# Mutational analysis of a minibinder against D-aminoacyl-tRNA deacylase

The target was a eukaryotic D-aminoacyl-tRNA deacylase, an enzyme that removes D-amino acids from mischarged tRNAs. The site comprised an accessible β-strand, a neighboring helix and nearby loops.

Target sequence: MKAVVQRVVKASVCVGEEQVSSIGRGLCVLLGISAEDTQSDADYIINKILHLRLFDDENGRAWSKNVMDLDYEVLCVSQFTLQCILKGNKPDFHMAMPAELAEPFYNNILENMRSIYKPELIKDGKFGASMQVHIQNNGPVTIELISPSPTTDPRLTSKQEKQQQWKEKKRSKGPSESSRKSGQWHQREPNSSSGAEGDVSSEKEA

Starting binder, 73 residues: SSRSYRIRATFRDKDGDIVTLDLREVNGKWYVLDNGEWVEVTSADLKSDNKILREAAEFLIANGLLPPPEDAQ

In silico complex, binder last:
């Protein structure tokens, strides 16, 4: 399951010329349901929407308050196109949950959010309609969420040696402008040779 | 296969620059994408000279996804 969460000053949904819903301050959420999604995926996304600390506190400190702490609103919009796969420049949406299955799944997500938070503060678009979504982002702050899944991402299965090499390189390069270490500093050296490289991909399922 | 949580945060920092944090949790550890490489983020990175690591640590600690730093504050 995928969600795009935007922190807003206001947001609204129009179908044709009719405004079907609106919120003030809070979160606008575009939600893409996959054919393989389960209640576990929904629970993850719901938890993150409601509990991520995306708002400042009263002193202007960032990442301090969640949407519920401030009694702010949530506008959800079903957006199956978030389940896009590209075949060249042609989008493919075959991984999206079929609309007849997605609608009750989506409505259950809204009911769950309303149960956890406040029903009057969880707003919806119109499922399956052609919608105009008006968003005034506050920041900007945009969060993409992807629910847990098994992964075969080769970059994370690279050897611990490669991970060690990453840390060594980052730390030796990090303090470039730091304090005055009277070191051997070349002011015109264009690059340095480095032999660090990862190799094998690998994955392991649970 | 390892289980993976993904959060991508895009926001304007205090200097007006756009920051993108591409965050991944694998087996209880958090990583940020920095210059095409996945780098482990720890709470000590609040003091990193690398902005991406510093911003990632701040976000993750504030959200309770990493522990508070050890007395370094």
């Amino acid at each position: 399951m995928k969600a795009v969460v935007q922190r807003v000053v206001k947001a609204s949904v129009c179908v044709g010329e009719e405004q079907v819903s609106s919120i003030g301050r809070g979160l606008c959420v575009l939600l893409g349901i996959s054919a393989e999604d389960t209640q576990s995926d929904a629970d993850y996304i719901i938890n993150k929407i409601l509990h991520l600390r995306l708002f400042d506190d009263e002193n202007g400190r960032a990442w301090s308050k969640n949407v519920m702490d401030l009694d702010y609103e949530v506008l959800c919009v079903s957006q199956f196109t978030l389940q896009c796969i590209l075949k060249g420049n042609k989008p493919d949406f075959h991984m999206a949950m079929p609309a007849e299955l997605a609608e009750p799944f989506y409505n259950n997500i809204l009911e769950n959010m309303r149960s956890i938070y406040k029903p009057e503060l969880i707003k919806d678009g119109k499922f399956g309609a052609s919608m105009q979504v008006h968003i005034q982002n506050n920041g900007p702050v945009t969060i993409e969420l992807i629910s847990p899944s098994p992964t075969t991402d080769p970059r994370l299965t690279s050897k611990q040696e490669k991970q060690q090499q990453w840390k060594e390189k980052k730390r030796s390069k990090g303090p470039s402008e730091s304090s005055r270490k009277s070191g051997q500093w070349h002011q015109r050296e264009p690059n340095s040779s480095s032999g660090a490289e990862g190799d094998v991909s690998s994955e392991k399922e649970a | 296969s390892s289980r993976s949580y993904r959060i991508r945060a895009t926001f304007r920092d205090k200097d007006g620059d756009i920051v993108t944090l591409d965050l991944r949790e694998v087996n209880g550890k958090w990583y940020v994408l920095d210059n095409g490489e996945w780098v482990e983020v720890t709470s000590a990175d609040l003091k990193s000279d690398n902005k991406i690591l510093r911003e990632a640590a701040e976000f993750l600690i504030a959200n309770g996804l990493l522990p508070p730093p050890e007395d370094a504050q």

Initially, the binder's first strand paired with target residues P140 to I146, and its second helix lay against target L52, R53, L54 and W63. All structures, gains, losses and neutral effects described here were computed, not measured. Each mutant was made from, and compared with, the best design so far, termed the parent. Residues belong to the binder unless assigned to the target.

## 1. S4Q

S4, in the loop before the first strand, grazed target S147, P148 and S149. Predicted binding of S4Q showed a gain over the parent, and the mutation was kept.

Q4 had no persistent contact. The pose shifted: Y5 left target Y44 and P148 for E144 and I146, and R6 moved its packing from target I146 to P148. Any benefit was probably indirect.

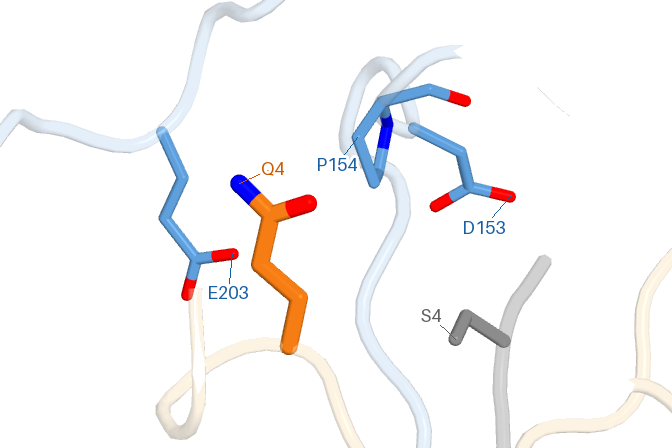
S4Q is shown with the old side chain gray, the new one orange, and target D153, P154 and E203 blue. Here and below, any dashes link polar atoms that lie close in one sampled model; some don't hold up in repeat predictions, and the text doesn't count them.

## 2. R12Y/Y31W/E37N/F59H

R12 hydrogen-bonded to the backbone of target G139 and P140, and helix residue F59 rested on target W63. Y31 and E37 lay outside the interface. The mutant was predicted to underperform the parent by a wide margin and was discarded.

No reliable pose emerged. Placing a polar histidine against a hydrophobic patch was a plausible cause, although it was not tested alone.

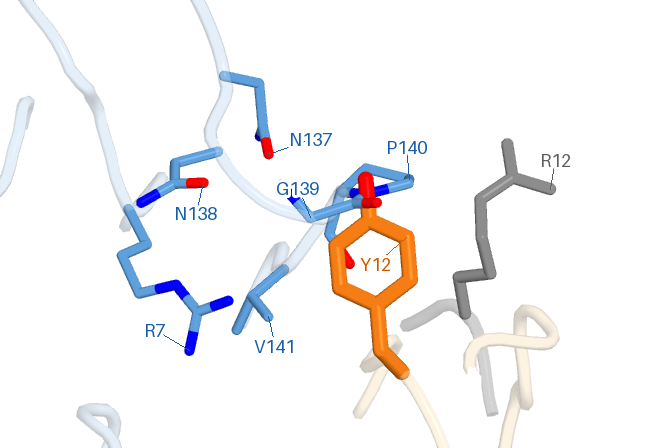
R12Y is overlaid on the parent pose near target G139, P140 and V141.

## 3. Q4L/R6Q/V26I/A62G

Q4 and V26 lacked persistent contacts. R6 paired with target I146 and packed against P148, while A62 touched target W63 and bonded through its backbone to target R53. In silico, affinity improved, and this mutant became the parent.

In a different pose, G62 kept the backbone bond, which needs no side chain, while L4, Q6 and I26 only brushed the target. These contacts did not explain the gain.

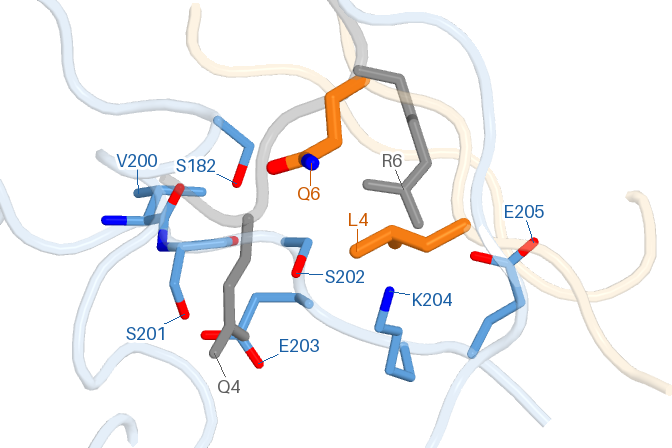
R6Q and Q4L are shown with target residues including S201, S202 and E203.

## 4. R12P

R12, in the first strand, packed against target P140 and hydrogen-bonded to it and to target G139. With R12P, modelled binding appeared essentially unaffected, and the parent was retained.

P12 packed against both residues without the hydrogen bonds, and F11 lost contact with target V141. Proline lacks an amide hydrogen, but its ring packing may have compensated at this end of the pairing.

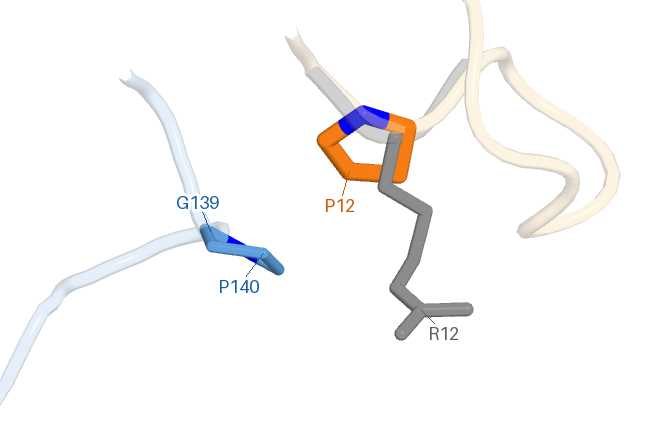
R12P is shown beside target G139 and P140.

## 5. R8E/F11Y/D22T/E37Q

R8 formed backbone hydrogen bonding and a salt bridge with target E144, and F11 lay against target W63 and V141. D22 and E37 had no regular partners. The mutations were predicted to disfavor complex formation and were dropped.

E8 kept the backbone pairing but put a negative charge beside target E144, whereas Y11 preserved the aromatic contacts. Repulsion in place of a salt bridge was the likeliest cause, though it was not isolated.

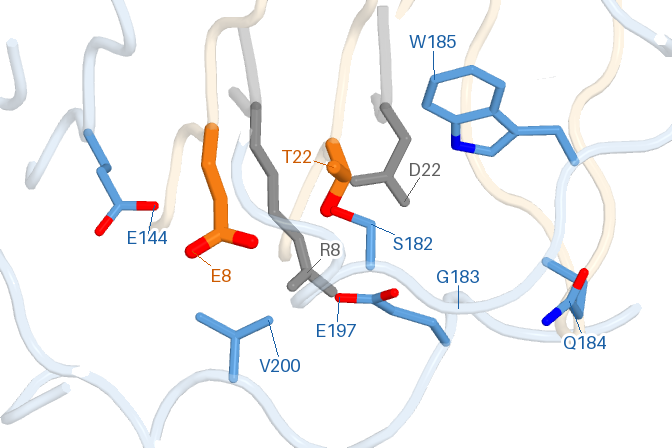
R8E and D22T are shown with target residues including E144, Q184 and W185.

## 6. N63L

N63, in the second helix, packed against target R53 and hydrogen-bonded to its backbone. With N63L, computed affinity was sharply lowered, so asparagine stayed.

The mutant could not be placed with confidence. Leucine is similar in size but has no side-chain amide, suggesting that the hydrogen bond helped anchor the helix.

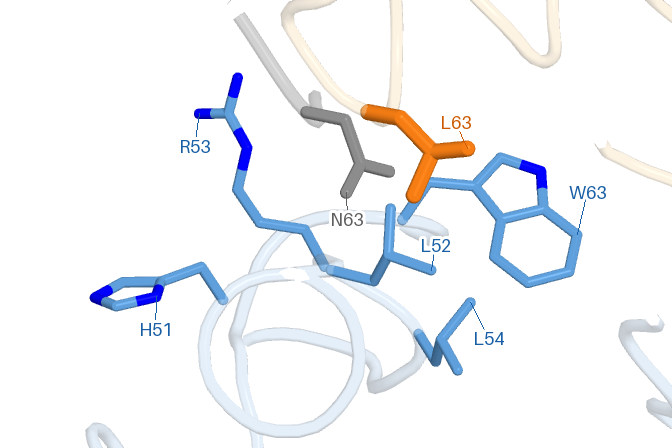
N63L is shown with target H51, L52, R53, L54 and W63.

## 7. L4R

L4 lightly touched target P148, S149 and S202. Predicted binding of L4R showed parity with the parent, which was retained.

R4 only grazed target S149. Y5 gained contacts with target E144 and I146, while S2 and R3 lost theirs with target T151 and P148, respectively. These changes may have offset each other.

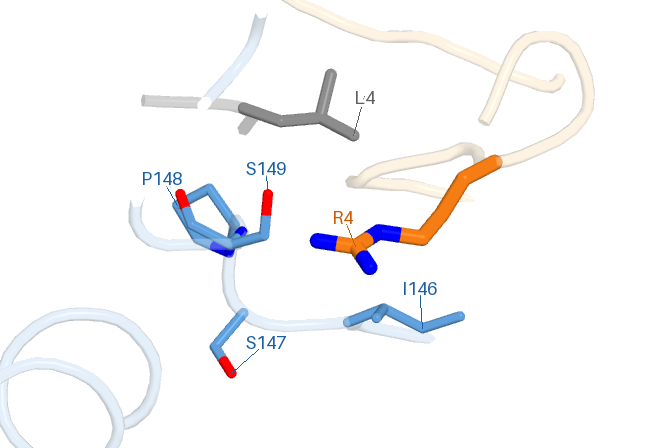
L4R is shown alongside target I146 to S149.

## 8. R8K/I26V/F59Y

R8 was salt-bridged to target E144, I26 brushed target L156, and F59 packed against target W63 and I143. The mutant was predicted to fall far short of the parent and was rejected.

K8 kept backbone pairing but lost the salt bridge, V26 met target P154, and Y59 touched target W63 without packing against I143. Lysine may not reproduce arginine's geometry, and a hydroxyl may suit the nonpolar patch poorly. The effects could not be separated.

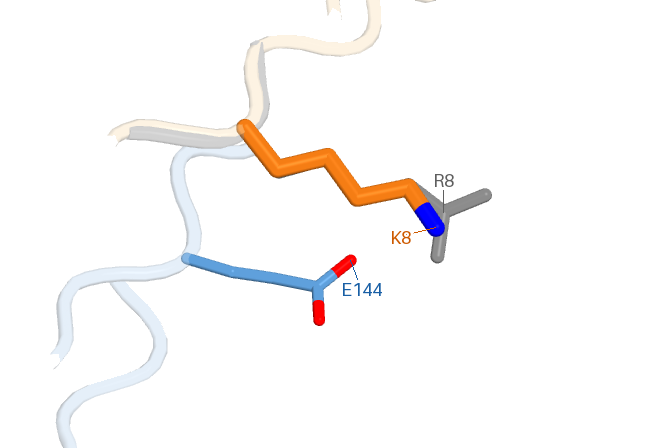
R8K is shown with target E144.

## 9. A9V

A9, in the first strand, made slight contact with target T142 and I143. In silico, the affinity of A9V was on par with the parent, and alanine remained.

V9 packed against target I143 while F59 lost that contact, so one hydrophobic interaction apparently replaced another.

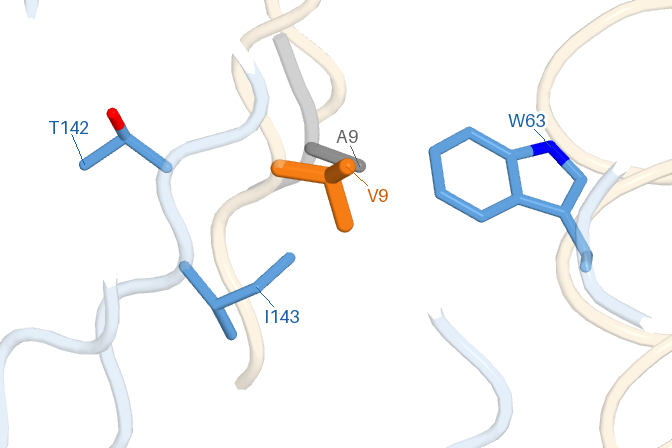
A9V is shown with target W63, T142 and I143.

## 10. R3F/Q6A/A9L/E37D

R3 lay against target P148 and S149, hydrogen-bonding to the former's backbone. Q6 and A9 skimmed the target strand, and E37 had no lasting contact. With these mutations, modelled binding appeared diminished, and none was kept.

The pose changed. F3 covered target P148 to P150 without the hydrogen bond, and L9 reached target W63 and I143. The added packing may not have repaid the lost bond and rearrangement.

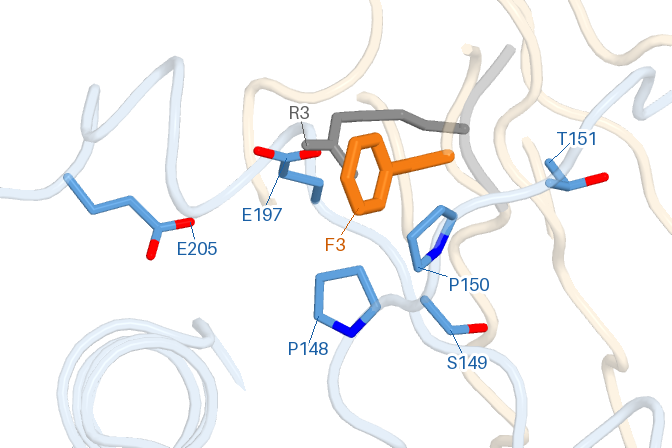
R3F is shown with target residues including P148, S149 and P150.

## 11. Q6R/N27D/L65M

Q6 loosely contacted target residues including Y44 and E144 to I146. Of the two loop residues, N27 had no stable partner and L65 grazed target K48. The mutations were predicted to favor complex formation, and this mutant became the parent.

The restored R6 packed against target I146, M65 brushed target K48 and L52, and D27 stayed unengaged. I18 lost its packing against target P140. Arginine's aliphatic stem may have helped, but no mutant isolated its contribution.

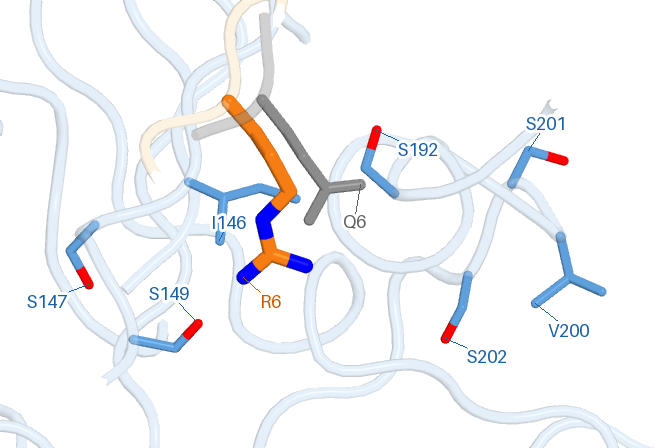
Q6R is shown with target residues including I146, S147 and S149.

## 12. A9P/L33A/V39S/F59Q

A9 grazed target T142 and I143, and F59 rested on target W63 and I143. L33 and V39 lay outside the interface. Computed affinity was greatly lowered, and the parent stood.

No dependable pose was found. Proline could have disrupted the paired strand, glutamine removed an aromatic contact, and the two smaller side chains might have loosened the binder's fold.

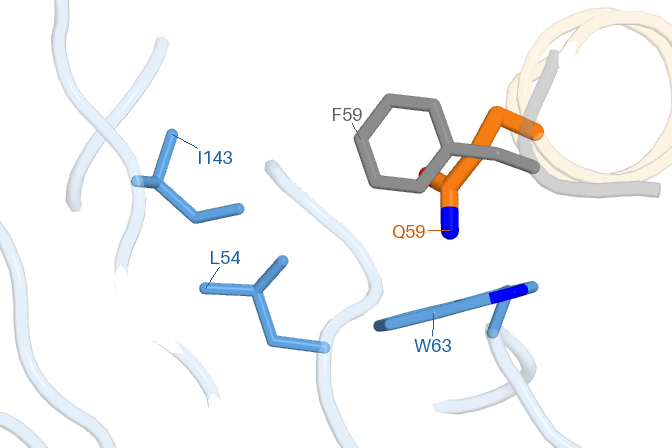
F59Q is overlaid on the parent pose with target L54, W63 and I143.

## 13. L33R/E58F/G62M/M65Y

L33 had no persistent contact, E58 brushed target W63, G62 bonded to target R53, and M65 grazed target K48 and L52. Predicted binding showed a loss relative to the parent, which was retained.

F58 and M62 both packed against target W63, with M62 also reaching target R61 and S64. Y65 hydrogen-bonded to target K48 and lay against L52. However, S2 and L4 lost backbone pairing with target T151 and S149, and F59 left target I143. Bulk around the helix may have displaced more useful contacts.

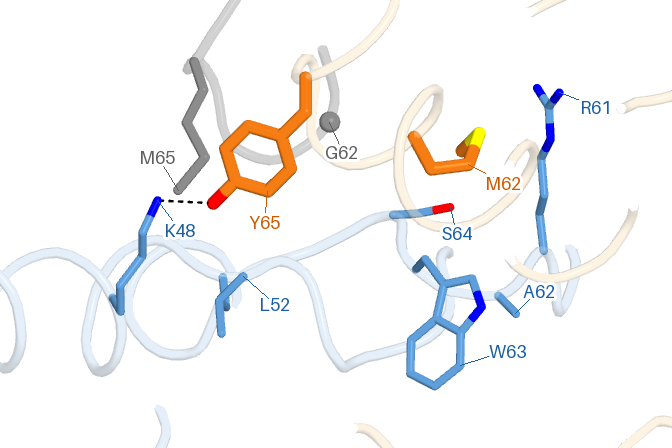
G62M and M65Y are shown with target residues including K48, L52, R61 and W63.

## 14. W38H/V39Q/F59N

W38 and V39, in the fourth strand, had no lasting target contacts, whereas F59 engaged target W63 and I143. The mutant was predicted to underperform the parent severely and was discarded.

Its placement was uncertain. This again fitted a need for a nonpolar ring at position 59, although damage to the binder's sheet could have contributed.

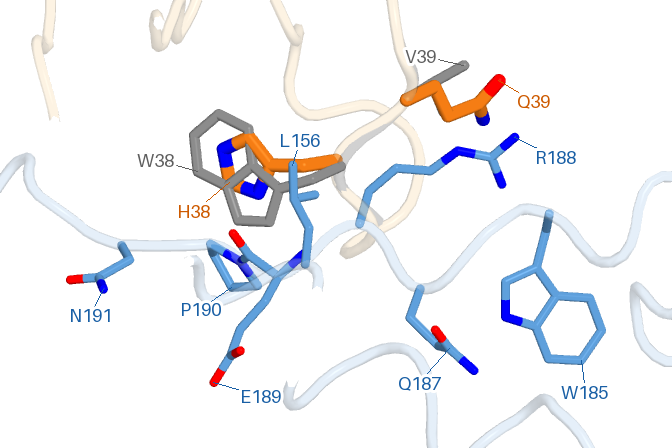
W38H and V39Q are overlaid on the parent pose with target residues including L156 and W185.

## 15. R6P/E58K/N63L

R6 packed against target I146, E58 skimmed target W63, and N63 bonded to the backbone of target R53. In silico, affinity declined steeply, and the mutations were dropped.

P6 and K58 kept similar contacts. L63 met target L52, but both it and G62 lacked the bonds to target R53. Given its earlier effect alone, N63L may have sufficed to cause the loss.

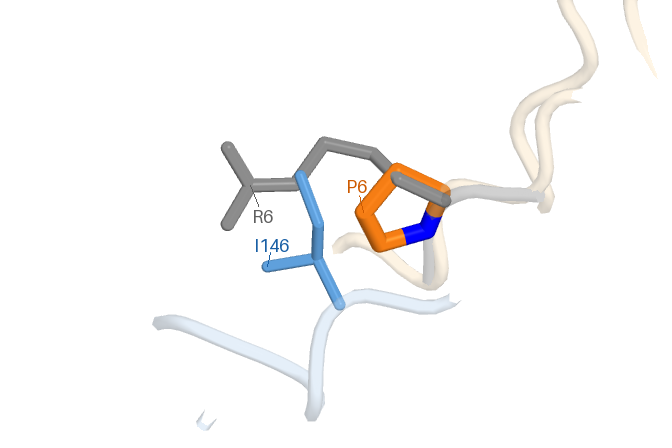
R6P is shown beside target I146.

## 16. K14R

K14, in the loop after the first strand, had no persistent target contact. With K14R, modelled binding appeared essentially unchanged, and lysine was retained.

R14 was likewise unengaged, consistent with a charge-preserving change outside the interface.

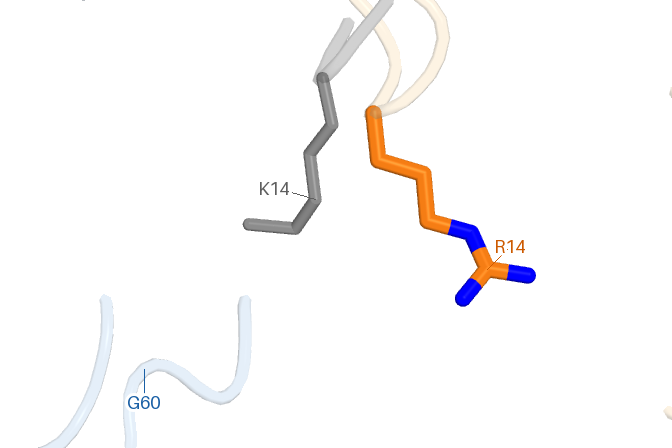
K14R is shown with target G60.

## Final design and interface preferences

The best design was mutant 11, which differed from the start by S4L/V26I/N27D/A62G/L65M. It had a confidently modelled interface and was predicted to bind far better than the starting binder.

Final sequence: SSRLYRIRATFRDKDGDIVTLDLREIDGKWYVLDNGEWVEVTSADLKSDNKILREAAEFLIGNGMLPPPEDAQ

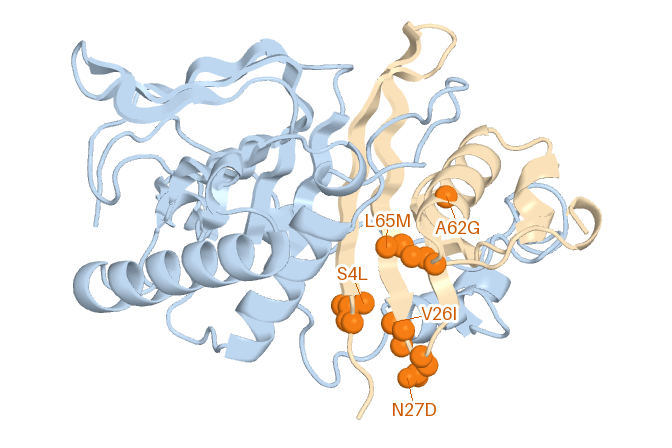
The final complex is shown with the target pale blue, the binder pale orange, and side chains differing from the start as orange spheres.

The predictions favored extended backbone pairing, joining S2, L4, R8, T10 and R12 to target T151, S149, E144, T142 and P140, respectively. Along it, nonpolar packing placed Y5 on target Y44 and P148, R6 on target I146, I7 on target L145, and F11 on target W63 and V141. Arginine was preferred at position 8, where neither glutamate nor lysine kept the salt bridge to target E144.

In the helix, the predictions favored asparagine at 63 for bonding to the backbone of target R53, the clearest preference shown by a single mutation. Glycine sufficed at 62. Phenylalanine at 59 suited target W63 and I143, and every replacement accompanied a large predicted loss, though always alongside other mutations.

Positions 4, 9, 12 and 14 tolerated the single changes tried. The predictions argued against a negative charge facing target E144, polar groups at 59, loss of the amide at 63, and added bulk that gained contacts at the expense of backbone pairing.